User: How can a nanobody hold a surface where greasy side chains lie among charged ones, and where backbone groups need hydrogen-bond partners once water is displaced? That is the problem at this site on the CRISPR-associated endoribonuclease Cas2.

Target sequence: MYVILIYDMDSKRVGKMLKLCRQYLNWIQNSVFEGEISPSRLKKLSAKMKMIMNEDYDSIIIFKHRQKIEMNREVIGVERNPLDKFL

Starting nanobody: EVQLVESGGGLVKPGGSLRLSCAASGFTVSTYFMAWFRQAPGKEREFVSAIFRSGNIYYARSVKGRFTISRDNAKNSLYLQMNSLRAEDTAVYYCAASKPGTVVESLDDLAYWGQGTLVTVSS

In silico complex, binder last:
Amino acid sequence: MYVILIYDMDSKRVGKMLKLCRQYLNWIQNSVFEGEISPSRLKKLSAKMKMIMNEDYDSIIIFKHRQKIEMNREVIGVERNPLDKFL
Amino acid sequence: EVQLVESGGGLVKPGGSLRLSCAASGFTVSTYFMAWFRQAPGKEREFVSAIFRSGNIYYARSVKGRFTISRDNAKNSLYLQMNSLRAEDTAVYYCAASKPGTVVESLDDLAYWGQGTLVTVSS
Repeated sequence: MYVILIYDMDSKRVGKMLKLCRQYLNWIQNSVFEGEISPSRLKKLSAKMKMIMNEDYDSIIIFKHRQKIEMNREVIGVERNPLDKFL
Repeated sequence: EVQLVESGGGLVKPGGSLRLSCAASGFTVSTYFMAWFRQAPGKEREFVSAIFRSGNIYYARSVKGRFTISRDNAKNSLYLQMNSLRAEDTAVYYCAASKPGTVVESLDDLAYWGQGTLVTVSS
């Protein structure tokens, strides 16, 4: 399945989370990842992410849709500064 | 108890504007993941826009450039400013929220939903 994964967390945990997510998905920008992933591998990723996140402050959102979020398309092909389109 | 109450829906002509409001109680809007979804008749509920605790904002491709999400801590409310409205924007719009520490993988993982407010875009 194709997913877009976004996390919002404290800077002290971002580095570890980035290293984890790069093992499963393609890093697009900041805290945004996307790519093809099996349901079983997504469950493994989610479980590992839960072990890193702080339940009081952090958020993780996974879109499992065929329709892509606009900001991801704008990063890839059109501008010389693709990482600034994160809104 | 957590409650979300949407308002501001109505009938508007194509090209017009509306501002939706979502009044929250039982939590502070700036501390939760908050989002707008919409559902047209006979269609699946679809993502419109979201704002994270950090203030990071995301839009669906179909509404980017026309819709603006915001929040107001003083009024404890989430807003959706909708400009350049089209017939295809006709839907019931829902406000939703999730606590921090939640991995949201489906609509069922969003614990809190409002009742919805109807937006009709018609000549």

Advisor: It has to suit the site in both shape and polarity, which we can examine by comparing each step with the current lead, the best design up to that point. All structures and outcomes here come from computation, not measurement. Residues are numbered sequentially along each chain, without an antibody scheme, and swaps are always in the binder.

User: What does G101->Y do in CDR3?

Advisor: The predicted effect is negative, so the starting design remains the current lead. G101 makes backbone hydrogen bonds with the main chain of target E55 and D58, whereas the tyrosine variant cannot be placed reliably. Such a close approach may depend on glycine's small size and flexibility.

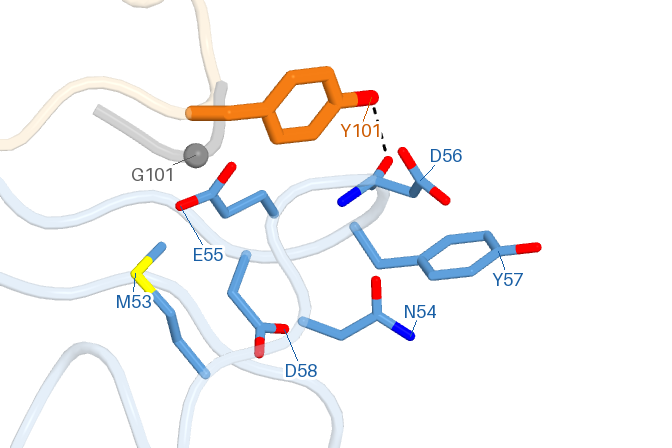
G101->Y beside target residues M53 through D58, with the old residue in gray, the new one in orange and the target in blue. Each close-up shows one of several predicted models, with close polar atoms joined by dashes; the text goes by what most predictions agree on, which may be fewer bonds.

User: And F52->M, in CDR2?

Advisor: That swap is predicted to be harmful. The phenylalanine rests against target I6, D8, S59 and I61, and with methionine no dependable binding arrangement emerges. Both are hydrophobic, so the flat, rigid ring probably matters.

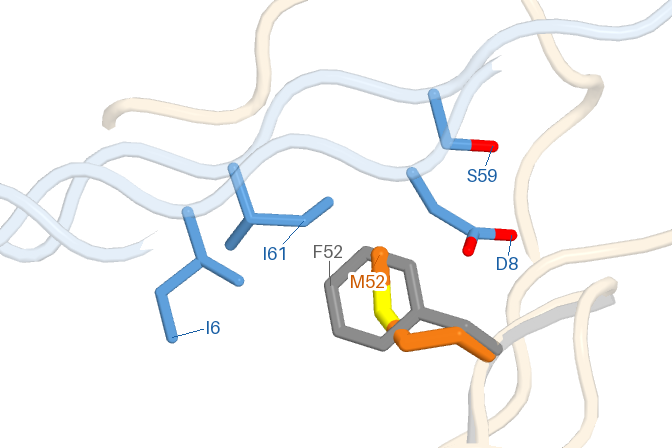
F52->M overlaid on the earlier design's pose, near target I6, D8, S59 and I61.

User: What about E105->I in CDR3?

Advisor: It is predicted to be harmless but brings no gain, so E105 stays. Glutamate hydrogen-bonds to target S46, lies against I62 and K64, and forms a salt bridge with that lysine. Isoleucine only grazes these residues and target L42. However, the nanobody shifts: its F47 gains contacts with target Q67 and I69, and its I57 pairs backbones with target N72, which may offset the loss.

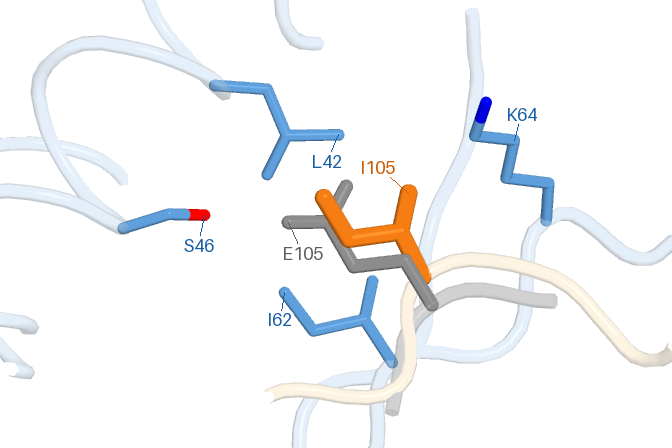
E105->I with target L42, S46, I62 and K64.

User: How does F33->L + N56->A fare, across CDR1 and CDR2?

Advisor: The predicted effect is positive, and this becomes the current lead. Leucine touches target I61, as phenylalanine does. Position 56 trades a faint contact with target D8 for faint ones with E79 and R80. The pose also moves, and binder T102 gains a backbone hydrogen bond with target I60. That bond may contribute, but this step cannot credit either swap alone.

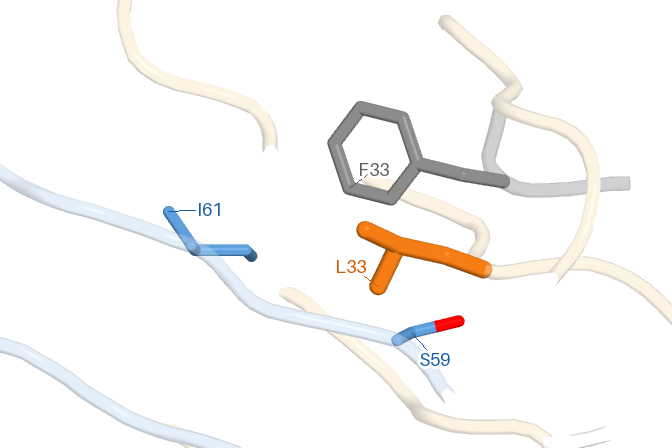
F33->L with target S59 and I61.

User: What happens with P100->K in CDR3?

Advisor: It is predicted to be very harmful. Proline nestles against target D56 and Y57, while the lysine variant has no trustworthy placement. Although that target loop is acidic, proline's compact shape and constrained backbone seem to count for more than a complementary charge.

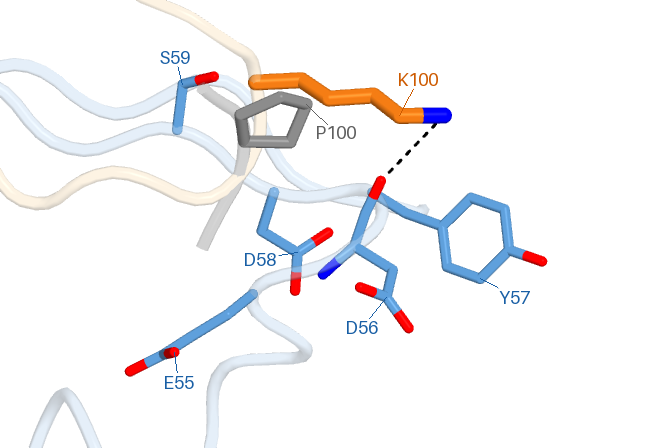
P100->K beside target residues E55 through S59.

User: And T102->D, further along the loop?

Advisor: The predicted effect is negative. Threonine's backbone bond with target I60 gives way to glancing contacts with M53, S59 and I60. Binder V103 also loses touch with target I62, though binder I57 picks up target R80. Threonine favors extended backbones more than aspartate does, which may help it pair with the target strand.

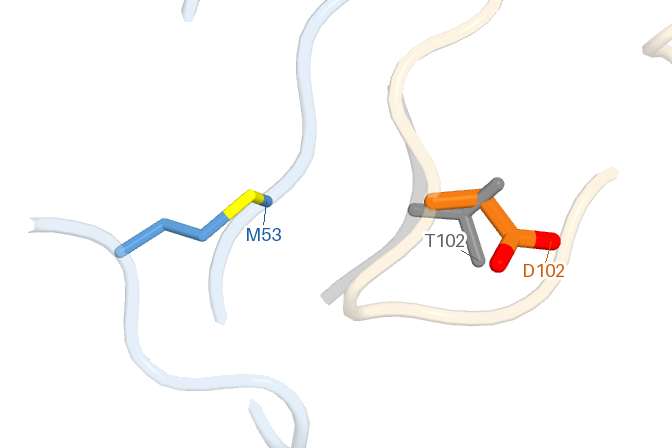
T102->D near target M53.

User: What does L33->H do in CDR1?

Advisor: Its predicted effect is strongly negative. Leucine leans on target I61, and with histidine the complex becomes uncertain. Since leucine and phenylalanine both make that contact, polarity is a likelier problem than ring size.

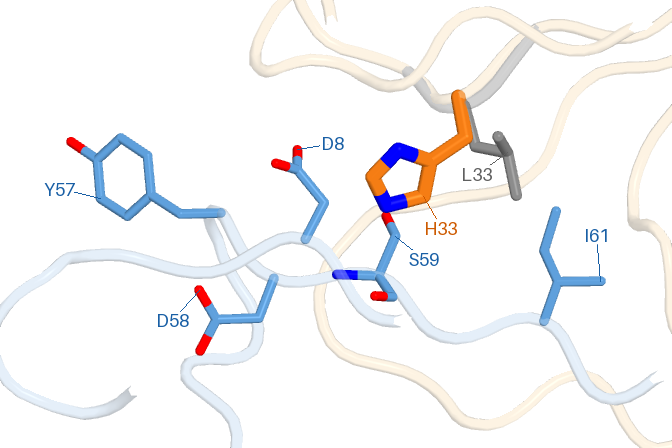
L33->H overlaid on the earlier design's pose, near target D8, Y57, D58, S59 and I61.

User: How about Y59->R in CDR2?

Advisor: The predicted effect is neutral, and Y59 stays. Tyrosine skims target V75, I76, G77 and E79, while arginine forms a salt bridge with E79. The attraction may merely repay the cost of taking water from both charges.

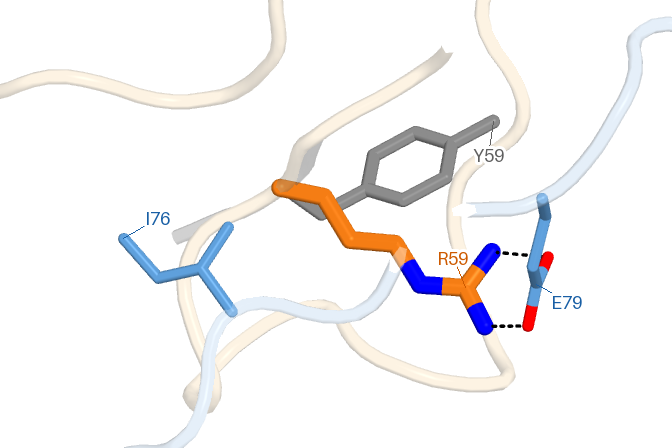
Y59->R with target I76 and E79.

User: What comes of V103->I in CDR3?

Advisor: This swap is predicted to be helpful and joins the current lead. Valine contacts target K50, I60 and I62. Isoleucine keeps those and also reaches S46, M49 and M53. Its extra carbon appears to fill a largely hydrophobic pocket between the target's helix and strand, while preserving the branched shape that suits an extended backbone.

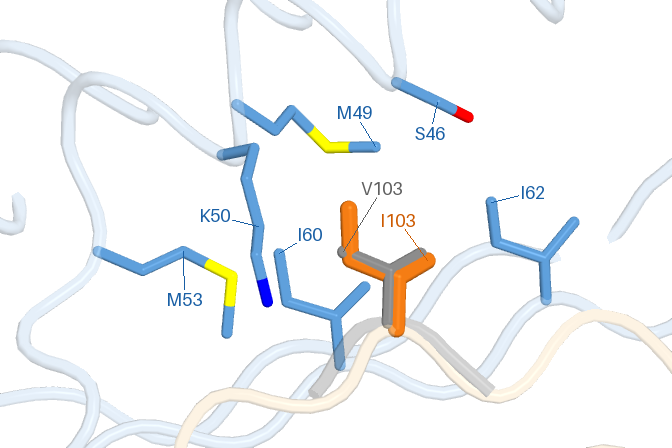
V103->I among target S46, M49, K50, M53, I60 and I62.

User: What if A56->N restores the starting residue there?

Advisor: That is predicted to be harmless, with no advantage, so A56 is retained. Alanine sits against target R80, whereas asparagine hydrogen-bonds to D8 and R80, and binder R53 gains a bond to the backbone of target D56. The tie suggests that F33->L is the more important half of the earlier pair.

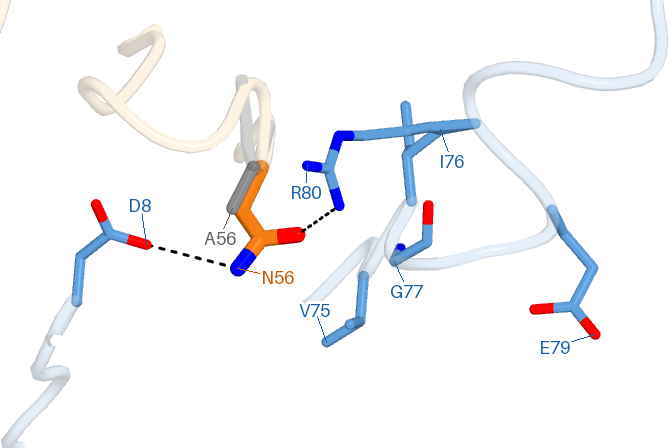
A56->N with target D8, E79, R80 and nearby loop residues.

User: And Y58->L, also in CDR2?

Advisor: The predicted effect is positive, so L58 is carried forward. Tyrosine contacts target I6, V32 and V78, and leucine keeps only I6. A smaller, nonpolar side chain may fit more easily, but the contacts alone do not explain the gain.

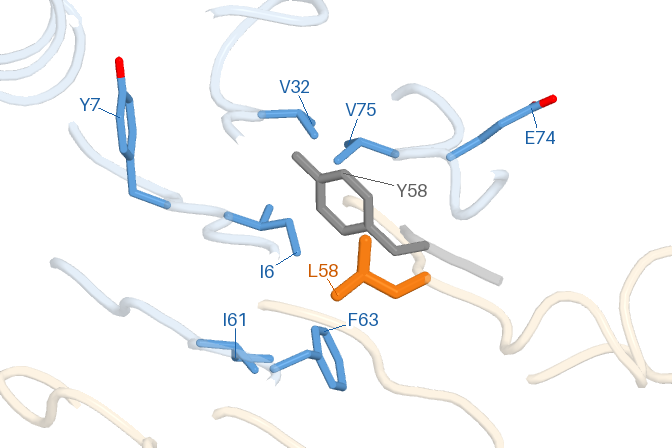
Y58->L amid target residues including I6, V32, I61 and F63.

User: How does P100->H turn out?

Advisor: It is predicted to be severely harmful. Histidine retains proline's contacts with target D56 and Y57, adds E55, and hydrogen-bonds to the D56 backbone, as binder R53 now does too. These contacts do not account for the drop. Taken with the lysine result, it suggests that proline is holding CDR3 in shape.

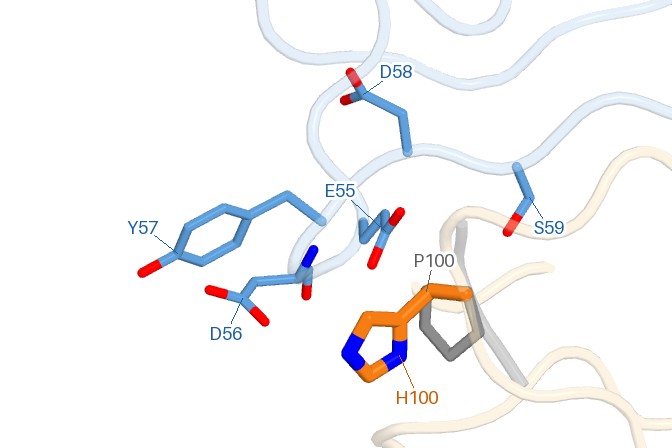
P100->H beside target residues E55 through S59.

User: What about L58->V?

Advisor: Here the predicted effect is neutral, and the current lead keeps leucine. Both side chains touch target I6, and binder R61 gains a contact with target R73. Either of these modest aliphatic residues seems sufficient.

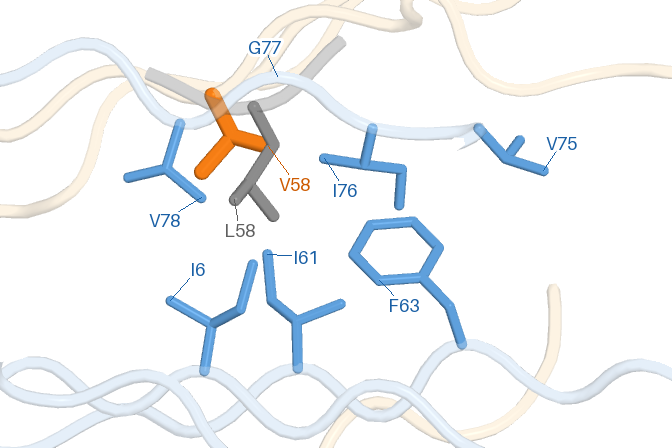
L58->V with target I6, I61, F63 and V75 through V78.

User: What does I57->V + G101->V do, across CDR2 and CDR3?

Advisor: Together they are predicted to be very harmful. In the current lead, I57 only brushes target G77 and E79, while the G101 backbone bonds to target K50, E55 and D58. The variant finds no convincing docking position. Losing glycine is the likelier cause, given G101->Y, but the two swaps are not separated.

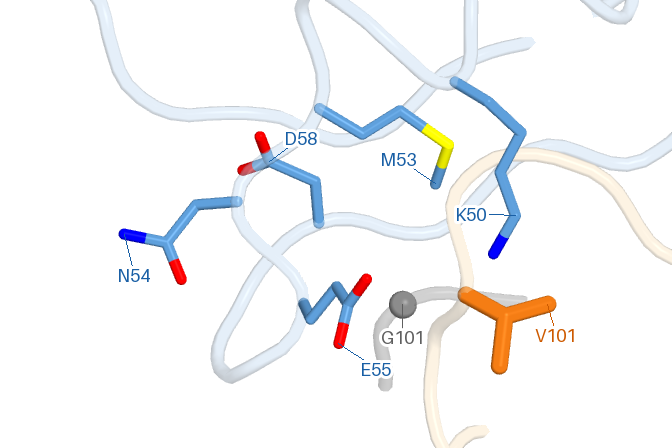
G101->V overlaid on the earlier design's pose, near target K50, M53, N54, E55 and D58.

User: And I103->Y?

Advisor: The predicted effect is sharply negative. Isoleucine fits between the target helix and strand residues I60 and I62, but the tyrosine variant cannot be positioned with confidence. Its long, hydroxyl-tipped ring is probably too much for the pocket.

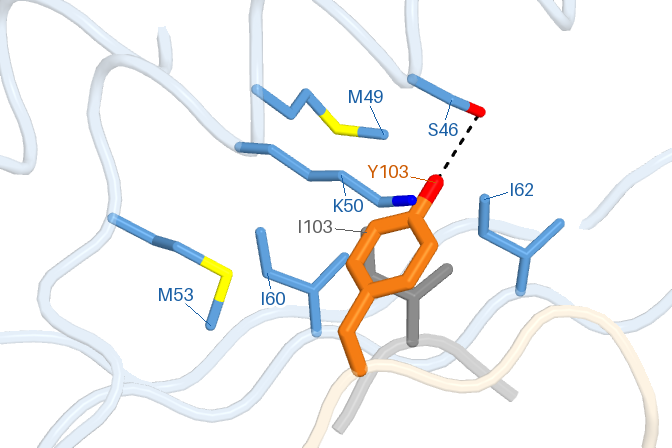
I103->Y among target S46, M49, K50, M53, I60 and I62.

User: What about I103->T at the same position?

Advisor: This too is predicted to be highly harmful. Threonine keeps target I60 and I62 but loses S46, M49, K50 and M53, and binder G101 loses its bond to target K50. It is branched like isoleucine, yet apparently too short and polar to fill the space.

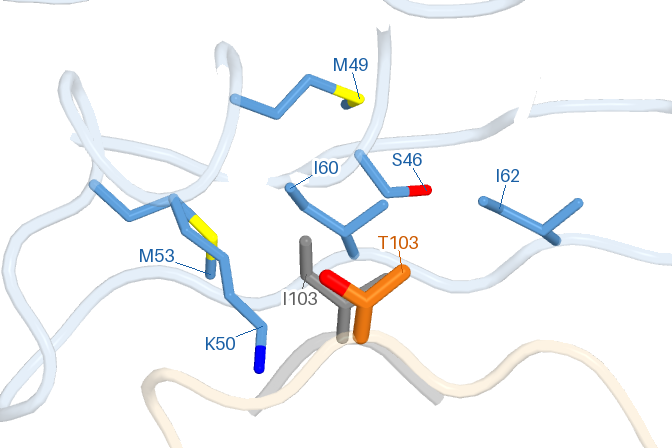
I103->T among target S46, M49, K50, M53, I60 and I62.

User: How does L110->F fare, late in CDR3?

Advisor: It is predicted to be helpful and enters the current lead. Leucine has no lasting contact with Cas2, while phenylalanine just reaches target I61, and binder L33 loses its own contact there. That exchange hardly explains the benefit, though the ring might support the loop from within the nanobody.

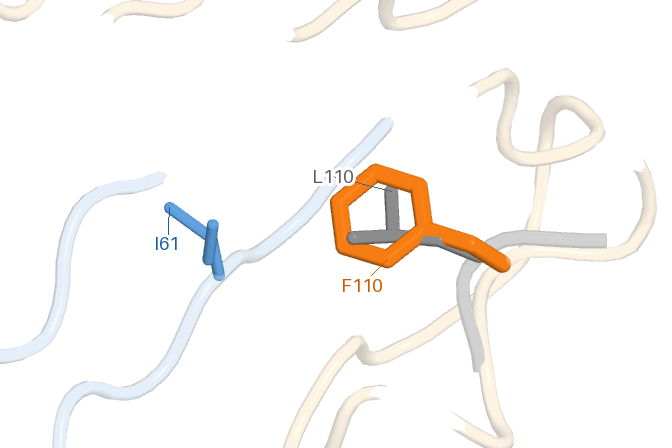
L110->F near target I61.

User: What happens with I51->H in CDR2?

Advisor: The predicted effect is neutral, so I51 remains. The pose shifts, but neither residue consistently touches Cas2, which may be why the change is tolerated.

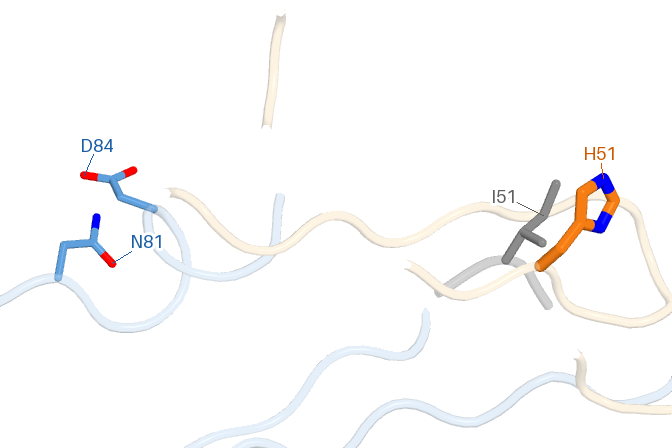
I51->H with target N81 and D84.

User: And F52->K, next to it?

Advisor: That swap is predicted to be very harmful. The ring covers target I6, D8, S59 and I61, whereas lysine leaves the binding geometry unresolved. Any attraction to target D8 is evidently insufficient, and placing a charge against the isoleucines probably adds to the cost of losing the ring.

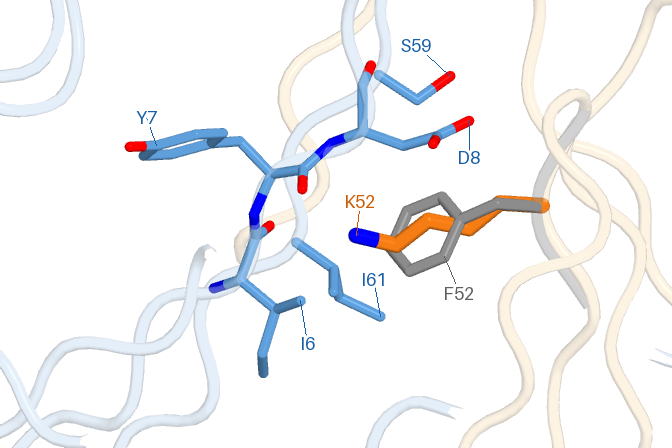
F52->K overlaid on the earlier design's pose, near target I6, Y7, D8, S59 and I61.

User: Which design comes out best overall?

Advisor: The one carrying F33->L + N56->A + Y58->L + V103->I + L110->F, whose predicted binding is far better than the start's and whose interface is modelled with confidence.

Its sequence: EVQLVESGGGLVKPGGSLRLSCAASGFTVSTYLMAWFRQAPGKEREFVSAIFRSGAILYARSVKGRFTISRDNAKNSLYLQMNSLRAEDTAVYYCAASKPGTIVESLDDFAYWGQGTLVTVSS

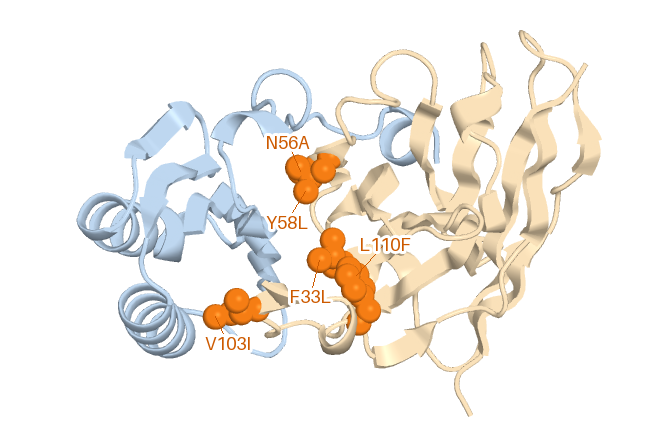
The whole final complex, with Cas2 in pale blue, the nanobody in pale orange and side chains that differ from the start as orange spheres.

User: So what does this target want from a binder?

Advisor: The predictions favor a CDR3 that pairs with the target's backbone: binder G101 with target E55 and D58, binder T102 with target I60, and binder V104 with target I60 and I62. Along that loop they prefer proline at 100, glycine at 101, threonine over aspartate at 102, and isoleucine at 103 to fill the pocket between helix and strand.

In CDR2, they favor phenylalanine at 52 against target I6 and I61, and leucine or valine at 58 against target I6, with binder R53 and S54 supplying hydrogen bonds to target D56 and D8, respectively. Phenylalanine at binder position 110 and probably leucine at 33 are also preferred. Binder positions 51, 56, 59 and 105 tolerate the alternatives tried, and added polar contacts at 56 and 59 bring no predicted gain.

The predictions argue against replacing the binder's P100 or G101, putting polar or charged side chains at 33 or 52, and making 103 either bulky and aromatic or small and polar.